# Side-chain swaps in a minibinder against glutathione-dependent peroxiredoxin

The target was glutathione-dependent peroxiredoxin from Pseudomonadota.

Target sequence: MIKVGEELPSAKLFKLGEKGIDTIESTEYLADKKVVIVSVPSAFSSTCSIQLPGYIEKSQEILSKGIDEIVCLAVNNAFVMKAWEKNLEASDKVTFLSDGNGEFSKAMGLLADASMIGFGEISARYAAVASNNVLESVFVEAGTALEVSTAENLLNNL

Starting binder sequence: GMSKEEILKRMEELLKKAIEEGASEKVIKRMEQIIEKAKNEDNIDDIIEYLLLVIILAQIMKKEN

Folding the sequences together gives this model.
Amino acid sequence: MIKVGEELPSAKLFKLGEKGIDTIESTEYLADKKVVIVSVPSAFSSTCSIQLPGYIEKSQEILSKGIDEIVCLAVNNAFVMKAWEKNLEASDKVTFLSDGNGEFSKAMGLLADASMIGFGEISARYAAVASNNVLESVFVEAGTALEVSTAENLLNNL
Amino acid sequence: GMSKEEILKRMEELLKKAIEEGASEKVIKRMEQIIEKAKNEDNIDDIIEYLLLVIILAQIMKKEN
Repeated sequence: MIKVGEELPSAKLFKLGEKGIDTIESTEYLADKKVVIVSVPSAFSSTCSIQLPGYIEKSQEILSKGIDEIVCLAVNNAFVMKAWEKNLEASDKVTFLSDGNGEFSKAMGLLADASMIGFGEISARYAAVASNNVLESVFVEAGTALEVSTAENLLNNL
Repeated sequence: GMSKEEILKRMEELLKKAIEEGASEKVIKRMEQIIEKAKNEDNIDDIIEYLLLVIILAQIMKKEN
């Protein structure tokens, strides 16, 4: 698992744009920014339906604390991530990117194999703060479904 | 799909395997607590979320404090 003070991995992320699927190189995308990363096991899950609305609701407060962007990741393809963004009405508040090959989650040390229930590979549920690709904090769920990776807990630790 | 009974069985198997592989006492206690919550849960979606958490503990956090 990645540790505080380490650089975020270089990985390909994806987004459904107007002209097709955009490939986004994570190191370049996150350069010169202070970001919140929220990664989840699956788009549209019941727990995500509580967690992500919290980030959307508190997005302005988070940004006012010196955060340049809030990025949501999941090991889901770009069509799924775009549909989820629309469902949550998250435009302009949270950027949804696809970790569709699990490359970012794997390199973070936060990828798990949930193939036993047909989920394939998934990300652990976590929230992180990074500046110019250097990890400043990370909150990984380990005791309950949703406790430490909430928008409220993130704000309390900014 | 998988019933509540099948999901609970899978969670107990993951716990047993984690114990055999030398998971920390803290991780084992957390897995036991999650399994107990899943037993008392009636919503299948929430029971699946507990299974995902047990999978993550077993694969990513087995040696964590």

All structures and all shifts in binding described here were computed, and none was checked by experiment.

## Round 1: L51M/E64V

Leu51, on binder helix 3, rested against target Ile117, while the loop residue Glu64 had no lasting partner. The pair was predicted to be neutral, leaving the starting design as the incumbent. Met51 also reached target Met116, apparently to little effect, and Val64 stayed free.

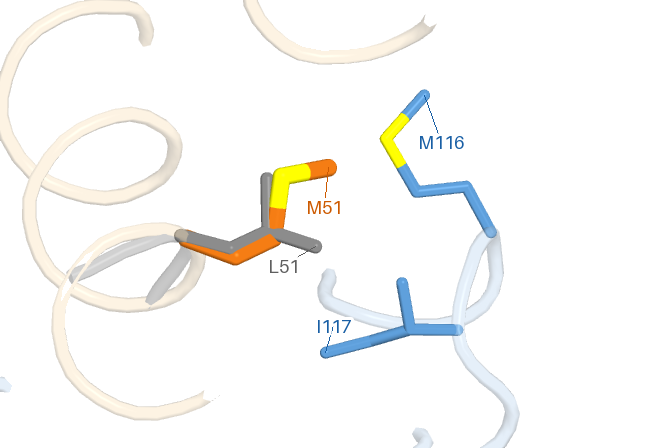
L51M, with the old side chain in gray, the new one in orange, and target Met116 and Ile117 in blue. Only one of the repeated predictions is pictured each time, with dashes for its possible hydrogen bonds; the description keeps to bonds found in a majority of the models.

## Round 2: E49D/L53Q

On helix 3, Glu49 hydrogen-bonded to target Ser45, Ser46 and Thr47 and formed a salt bridge with Arg125. Binder Leu53 lay against target Ala142 and Thr144. The variant came out ahead in the prediction and became the incumbent.

The shorter Asp49 gave up the salt bridge but still bonded to target Ser46 and Thr47, while Gln53 bonded to the backbone of target Glu141. Binder Ile34 and Lys37 now met target Thr144. An amide may suit this exposed backbone better than leucine, although neither swap was tested alone.

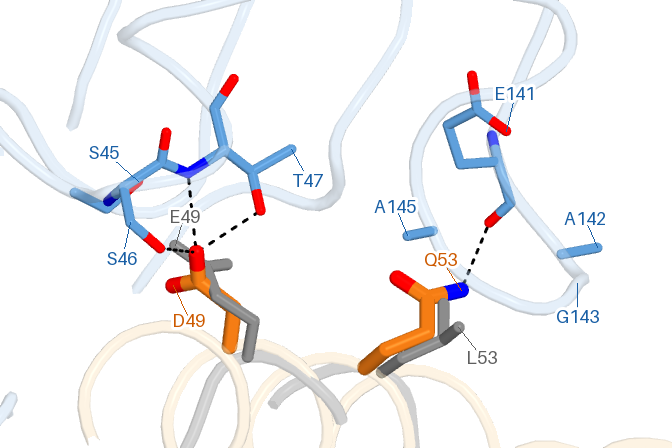
E49D/L53Q with target Ser45 to Thr47 and Glu141 to Gly143.

## Round 3: Q33E/D49M

Gln33, on helix 2, grazed target Thr144, and Asp49 hydrogen-bonded to target Ser46 and Thr47. The swaps were predicted to be neutral and were dropped. Glu33 remained marginal, and Met49 lay against target Ser45 and Thr47, suggesting that packing could stand in for hydrogen bonds here.

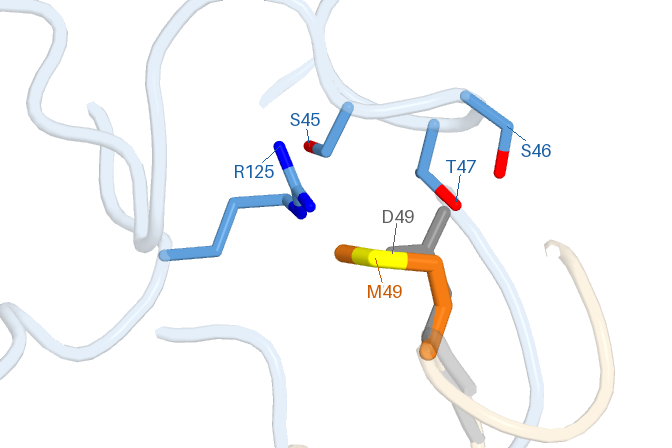
D49M with target Ser45, Ser46, Thr47 and Arg125.

## Round 4: R30L/D46K

Arg30, on helix 2, leaned on target Ala142, while Asp46, on helix 3, hydrogen-bonded to target Ser46. Predicted to be beneficial, the pair was carried forward. Leu30 kept the alanine contact, Lys46 only brushed target Ser46, and binder Asp49 lost its bond to that serine. Leucine plausibly matched the small nonpolar alanine better than arginine did, though the charge reversal at position 46 may also have contributed.

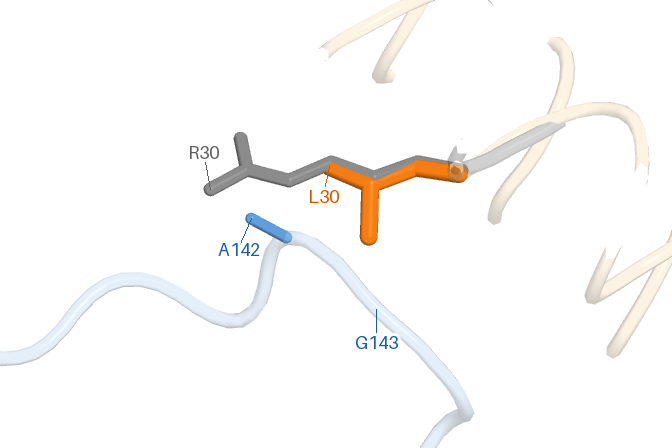
R30L beside target Ala142 and Gly143.

## Round 5: R10M/I60V

Arg10, on helix 1, contacted target Met116, and Ile60, on helix 3, covered target Leu110, Leu111 and Ala112. The variant came out level in the prediction, so the incumbent stood. Met10 added target Ile117 while the smaller Val60 lost Leu111, changes that were perhaps minor or offsetting.

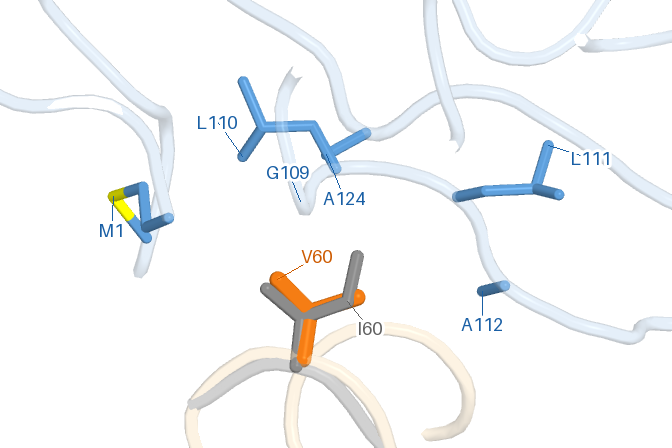
I60V near target Leu110, Leu111 and Ala112.

## Round 6: I55T/L57M

On helix 3, Ile55 sat against target Ala114 and Met116, and Leu57 against target Ala142. This pair was predicted to be deleterious and was discarded. Thr55 retained only Ala114, and Met57 left Ala142 for a glancing contact with Gly143. Poorer hydrophobic packing at either site could explain the result.

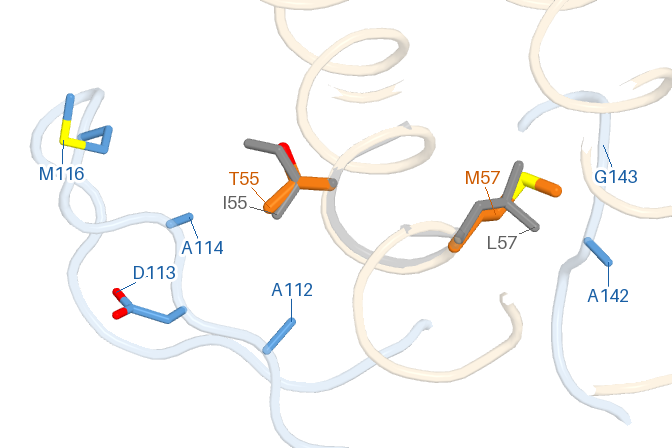
I55T/L57M with target Ala114, Met116, Ala142 and Gly143.

## Round 7: L30F/M61P

Leu30 touched target Ala142, and Met61, late in helix 3, touched target Val140 and Ala142. The variant came out behind in the prediction and was set aside. Phe30 extended to target Gly143, but Pro61 held no stable contact, and binder Ile60 lost target Ala112. Proline, which lacks the backbone hydrogen-bond donor that a helix uses, was the likelier cause.

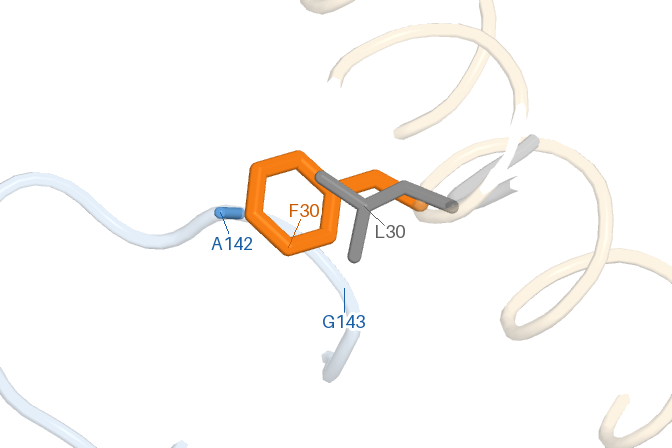
L30F beside target Ala142 and Gly143.

## Round 8: L51I/M61L

Leu51 contacted target Ile117, while Met61 spanned target Val140 and Ala142. Together the swaps came out ahead in the prediction, giving a new incumbent. Ile51 kept Ile117, and Leu61 kept only Ala142. The contacts did not explain the gain, although leucine, being less flexible than methionine, may cost less to hold in place.

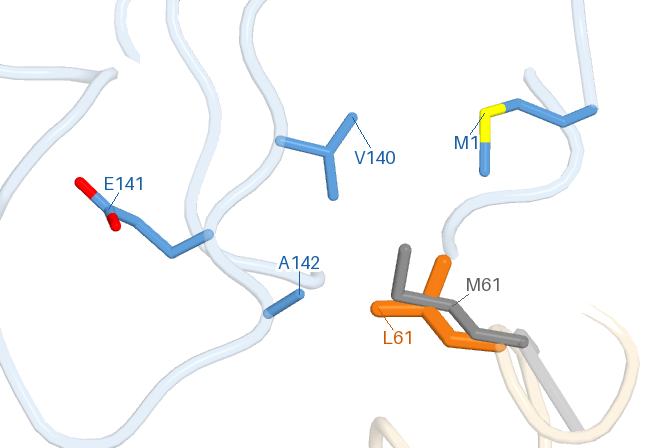
M61L with target Met1, Val140, Glu141 and Ala142.

## Round 9: R10M/I34S

In the incumbent, Arg10 lay along target Met116 and hydrogen-bonded to its backbone. Ile34, on helix 2, covered target Gly143 and Thr144. The predicted effect was neutral, and neither swap was kept. Met10 preserved the packing without the bond, and Ser34 scarcely reached Thr144. New hydrogen bonds, from binder Lys37 to target Thr144 and from binder Gln53 to the backbone of target Ala142, may have compensated.

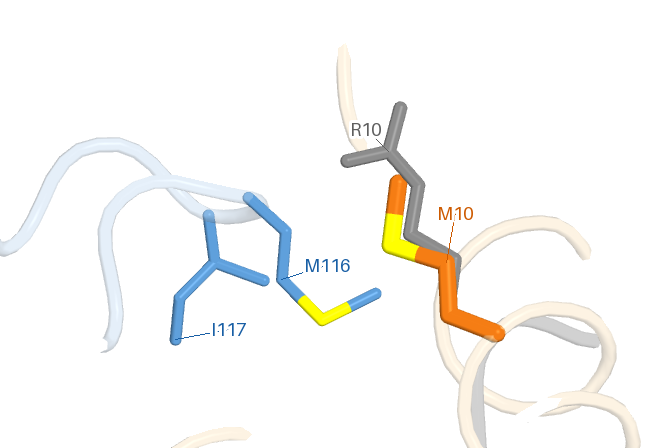
R10M beside target Met116 and Ile117.

## Round 10: R10Y/L14K

Arg10 and Leu14, both on helix 1, met target Met116. The variant fell behind the incumbent in the prediction. Tyr10 still touched Met116 but made no backbone bond, while binder Lys14 and Ile55 both lost contact with it. Placing a charge where leucine had covered the methionine was a plausible cause, though the tyrosine may have shared responsibility.

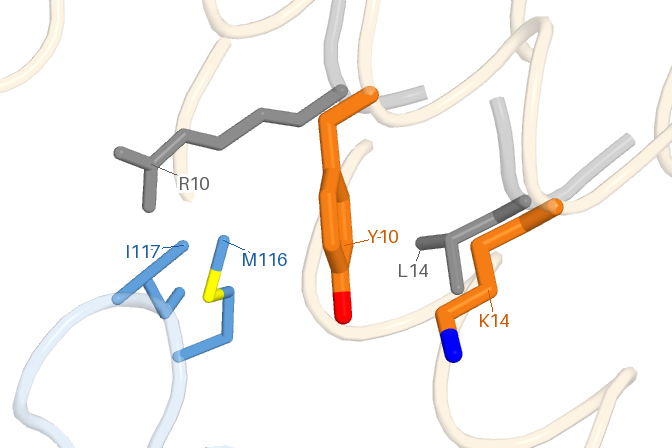
R10Y/L14K with target Met116 and Ile117.

## Round 11: L52V/I60V

Leu52, on helix 3, nestled among target Ile117, Phe119 and Ile122, and Ile60 lay across target Leu110 to Ala112. Shortening both was predicted to be neutral, and the incumbent remained. Val52 touched target Pro41 and Phe119, Val60 again lost Leu111, and binder Ile55 picked up target Ile117. Both sites seemed to tolerate a smaller aliphatic residue.

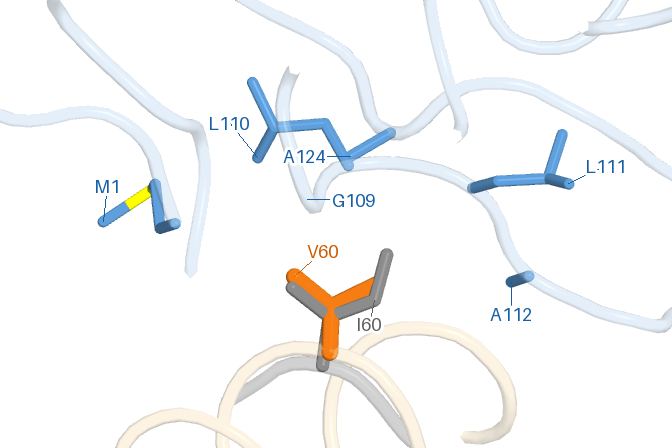
I60V near target Leu110, Leu111 and Ala112.

## Round 12: E6D/I34S

Glu6, on helix 1, had no persistent target contact, whereas Ile34 rested on target Gly143 and Thr144. The pair came out even in the prediction and was not adopted. Asp6 stayed off the target, and Ser34 largely withdrew from it. Binder Lys37 and Gln53 formed the same bonds as in round 9, again suggesting that neighbors could make up for the isoleucine.

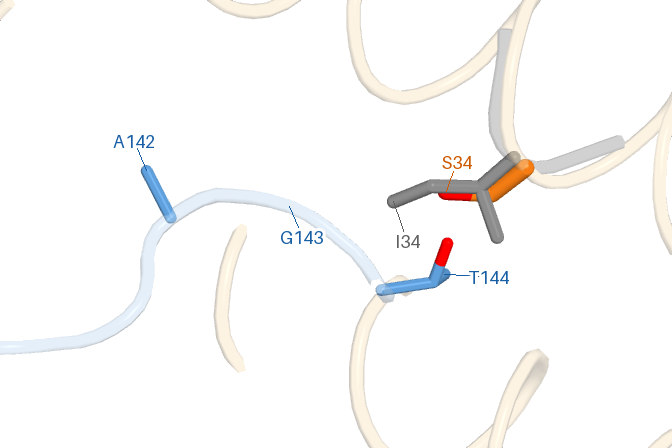
I34S with target Ala142, Gly143 and Thr144.

## Round 13: I55R/E64Y

Ile55 contacted target Ala114 and Met116, and Glu64 skimmed target Met1. These swaps were predicted to be deleterious and were rejected. Arg55 kept Met116 and bonded to the backbone of target Asp113, but left Ala114, while Tyr64 reached target Ala142. Binder Arg10 and Gln59 lost their packing against target Met116 and Asp113, respectively, so the long, charged side chain may have disturbed its neighbors.

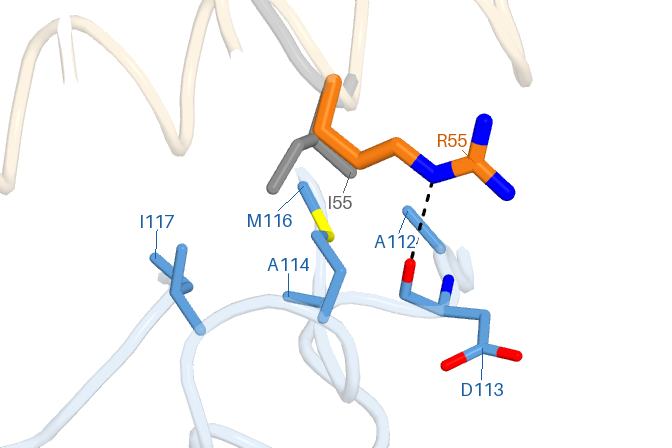
I55R among target Asp113, Ala114 and Met116.

## Round 14: R10Y/L57I

Arg10 engaged target Met116 through packing and a backbone hydrogen bond, and Leu57 abutted target Ala142. The variant came out behind in the prediction, leaving the incumbent in place. Tyr10 touched Met116 and Ile117 without the bond, and Ile57 made only faint contact with Ala142. Either swap could have been responsible, since tyrosine at 10 and loosened packing at 57 had each appeared in an earlier losing pair.

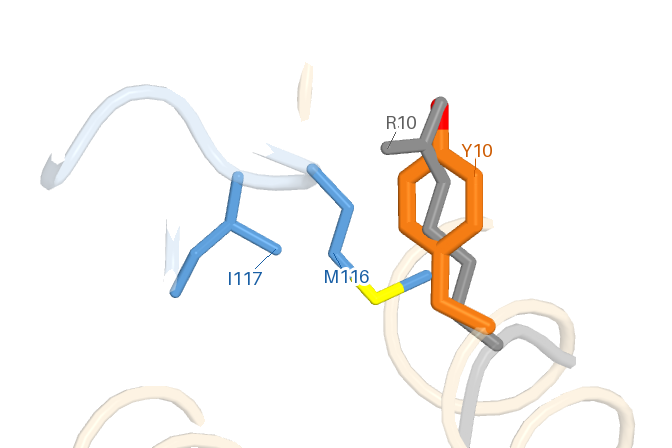
R10Y beside target Met116 and Ile117.

## Round 15: L52I/I55R

Leu52 lay against target Ile117, Phe119 and Ile122, and Ile55 against target Ala114 and Met116. The combination was predicted to be deleterious and went no further. Ile52 kept its partners and added target Pro41, while Arg55 again traded Ala114 for a bond to the Asp113 backbone. Binder Arg10 and Leu14 both stopped packing against target Met116. The resemblance to round 13 suggested that arginine disrupted this hydrophobic cluster.

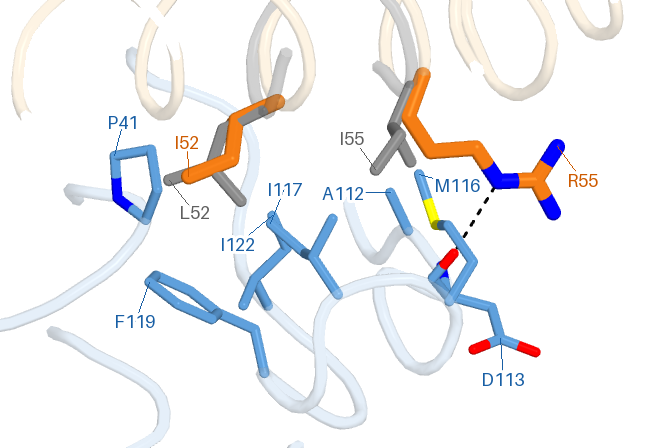
L52I/I55R with target Pro41, Asp113, Met116, Ile117, Phe119 and Ile122.

## Round 16: R10M/A38I

Arg10 contacted target Met116, whereas Ala38, on helix 2, had no regular target partner. The prediction was neutral, and the incumbent was retained. Met10 stayed against Met116, and Ile38 found no partner. As in round 9, the backbone bond made by Arg10 appeared dispensable.

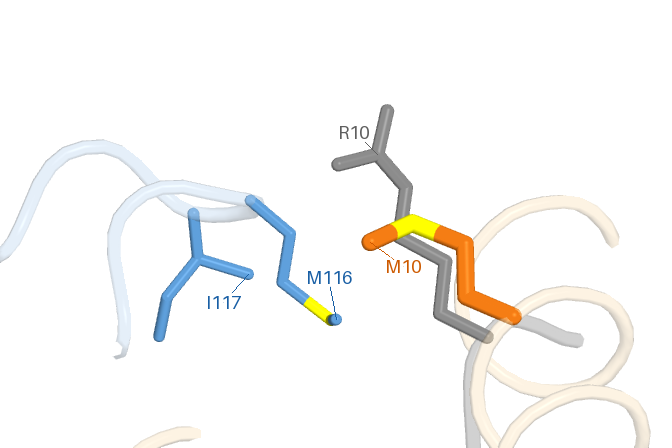
R10M with target Met116 and Ile117.

## Round 17: M2V/I51L

Met2, in the binder's N-terminal loop, and Ile51 both touched target Ile117. The pair came out behind in the prediction and was dropped. The restored Leu51 still reached Ile117, but binder Val2 and Leu52 did not. Thinner coverage of Ile117 was a likely reason, although the two swaps could not be separated.

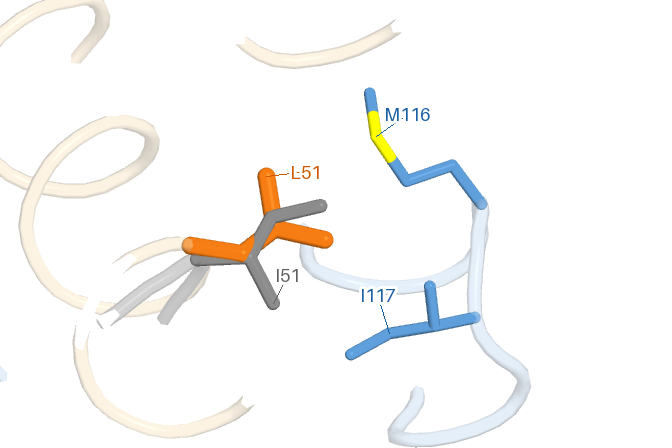
I51L beside target Met116 and Ile117.

## Final design: R30L/D46K/E49D/L51I/L53Q/M61L

The best design was the incumbent from round 8, which also carried the swaps of rounds 2 and 4. It came out far ahead of the start in the prediction, and its interface was modelled with confidence.

Final binder sequence: GMSKEEILKRMEELLKKAIEEGASEKVIKLMEQIIEKAKNEDNIDKIIDYILQVIILAQILKKEN

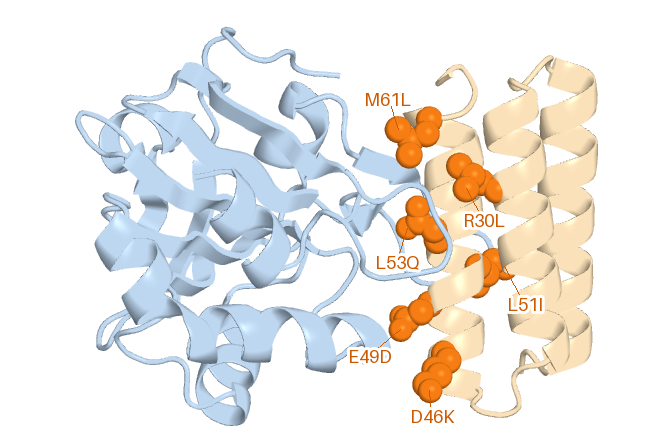
The final complex, with the target in pale blue, the binder in pale orange, and side chains that differ from the start as orange spheres.

## What the predictions favored

The predictions favored a largely aliphatic face on binder helix 3. Ile48, Ile51, Leu52 and Ile55, supported by Met2, Arg10 and Leu14, covered the target loop bearing Ala114, Met116, Ile117 and Phe119. Binder Ile56 and Ile60 extended this face over target Ile122, Ala124 and Leu110 to Ala112, and leucines at binder positions 30, 57 and 61 surrounded target Ala142.

Polar side chains fitted where target backbone was available: binder Gln53 bonded to Glu141, Gln59 to Asp113, and Asp49 to Thr47. The salt bridge to target Arg125 appeared unnecessary. The binder also tolerated methionine at 10 or 49, serine at 34, and valine at 52 or 60.

Because swaps came in pairs, individual liabilities remained inferences. The predictions disfavored binders with threonine or arginine at 55, lysine at 14, tyrosine at 10, methionine or isoleucine at 57, proline at 61, or valine at 2. Above all, they favored keeping close nonpolar cover over target Met116, Ile117 and Ala142.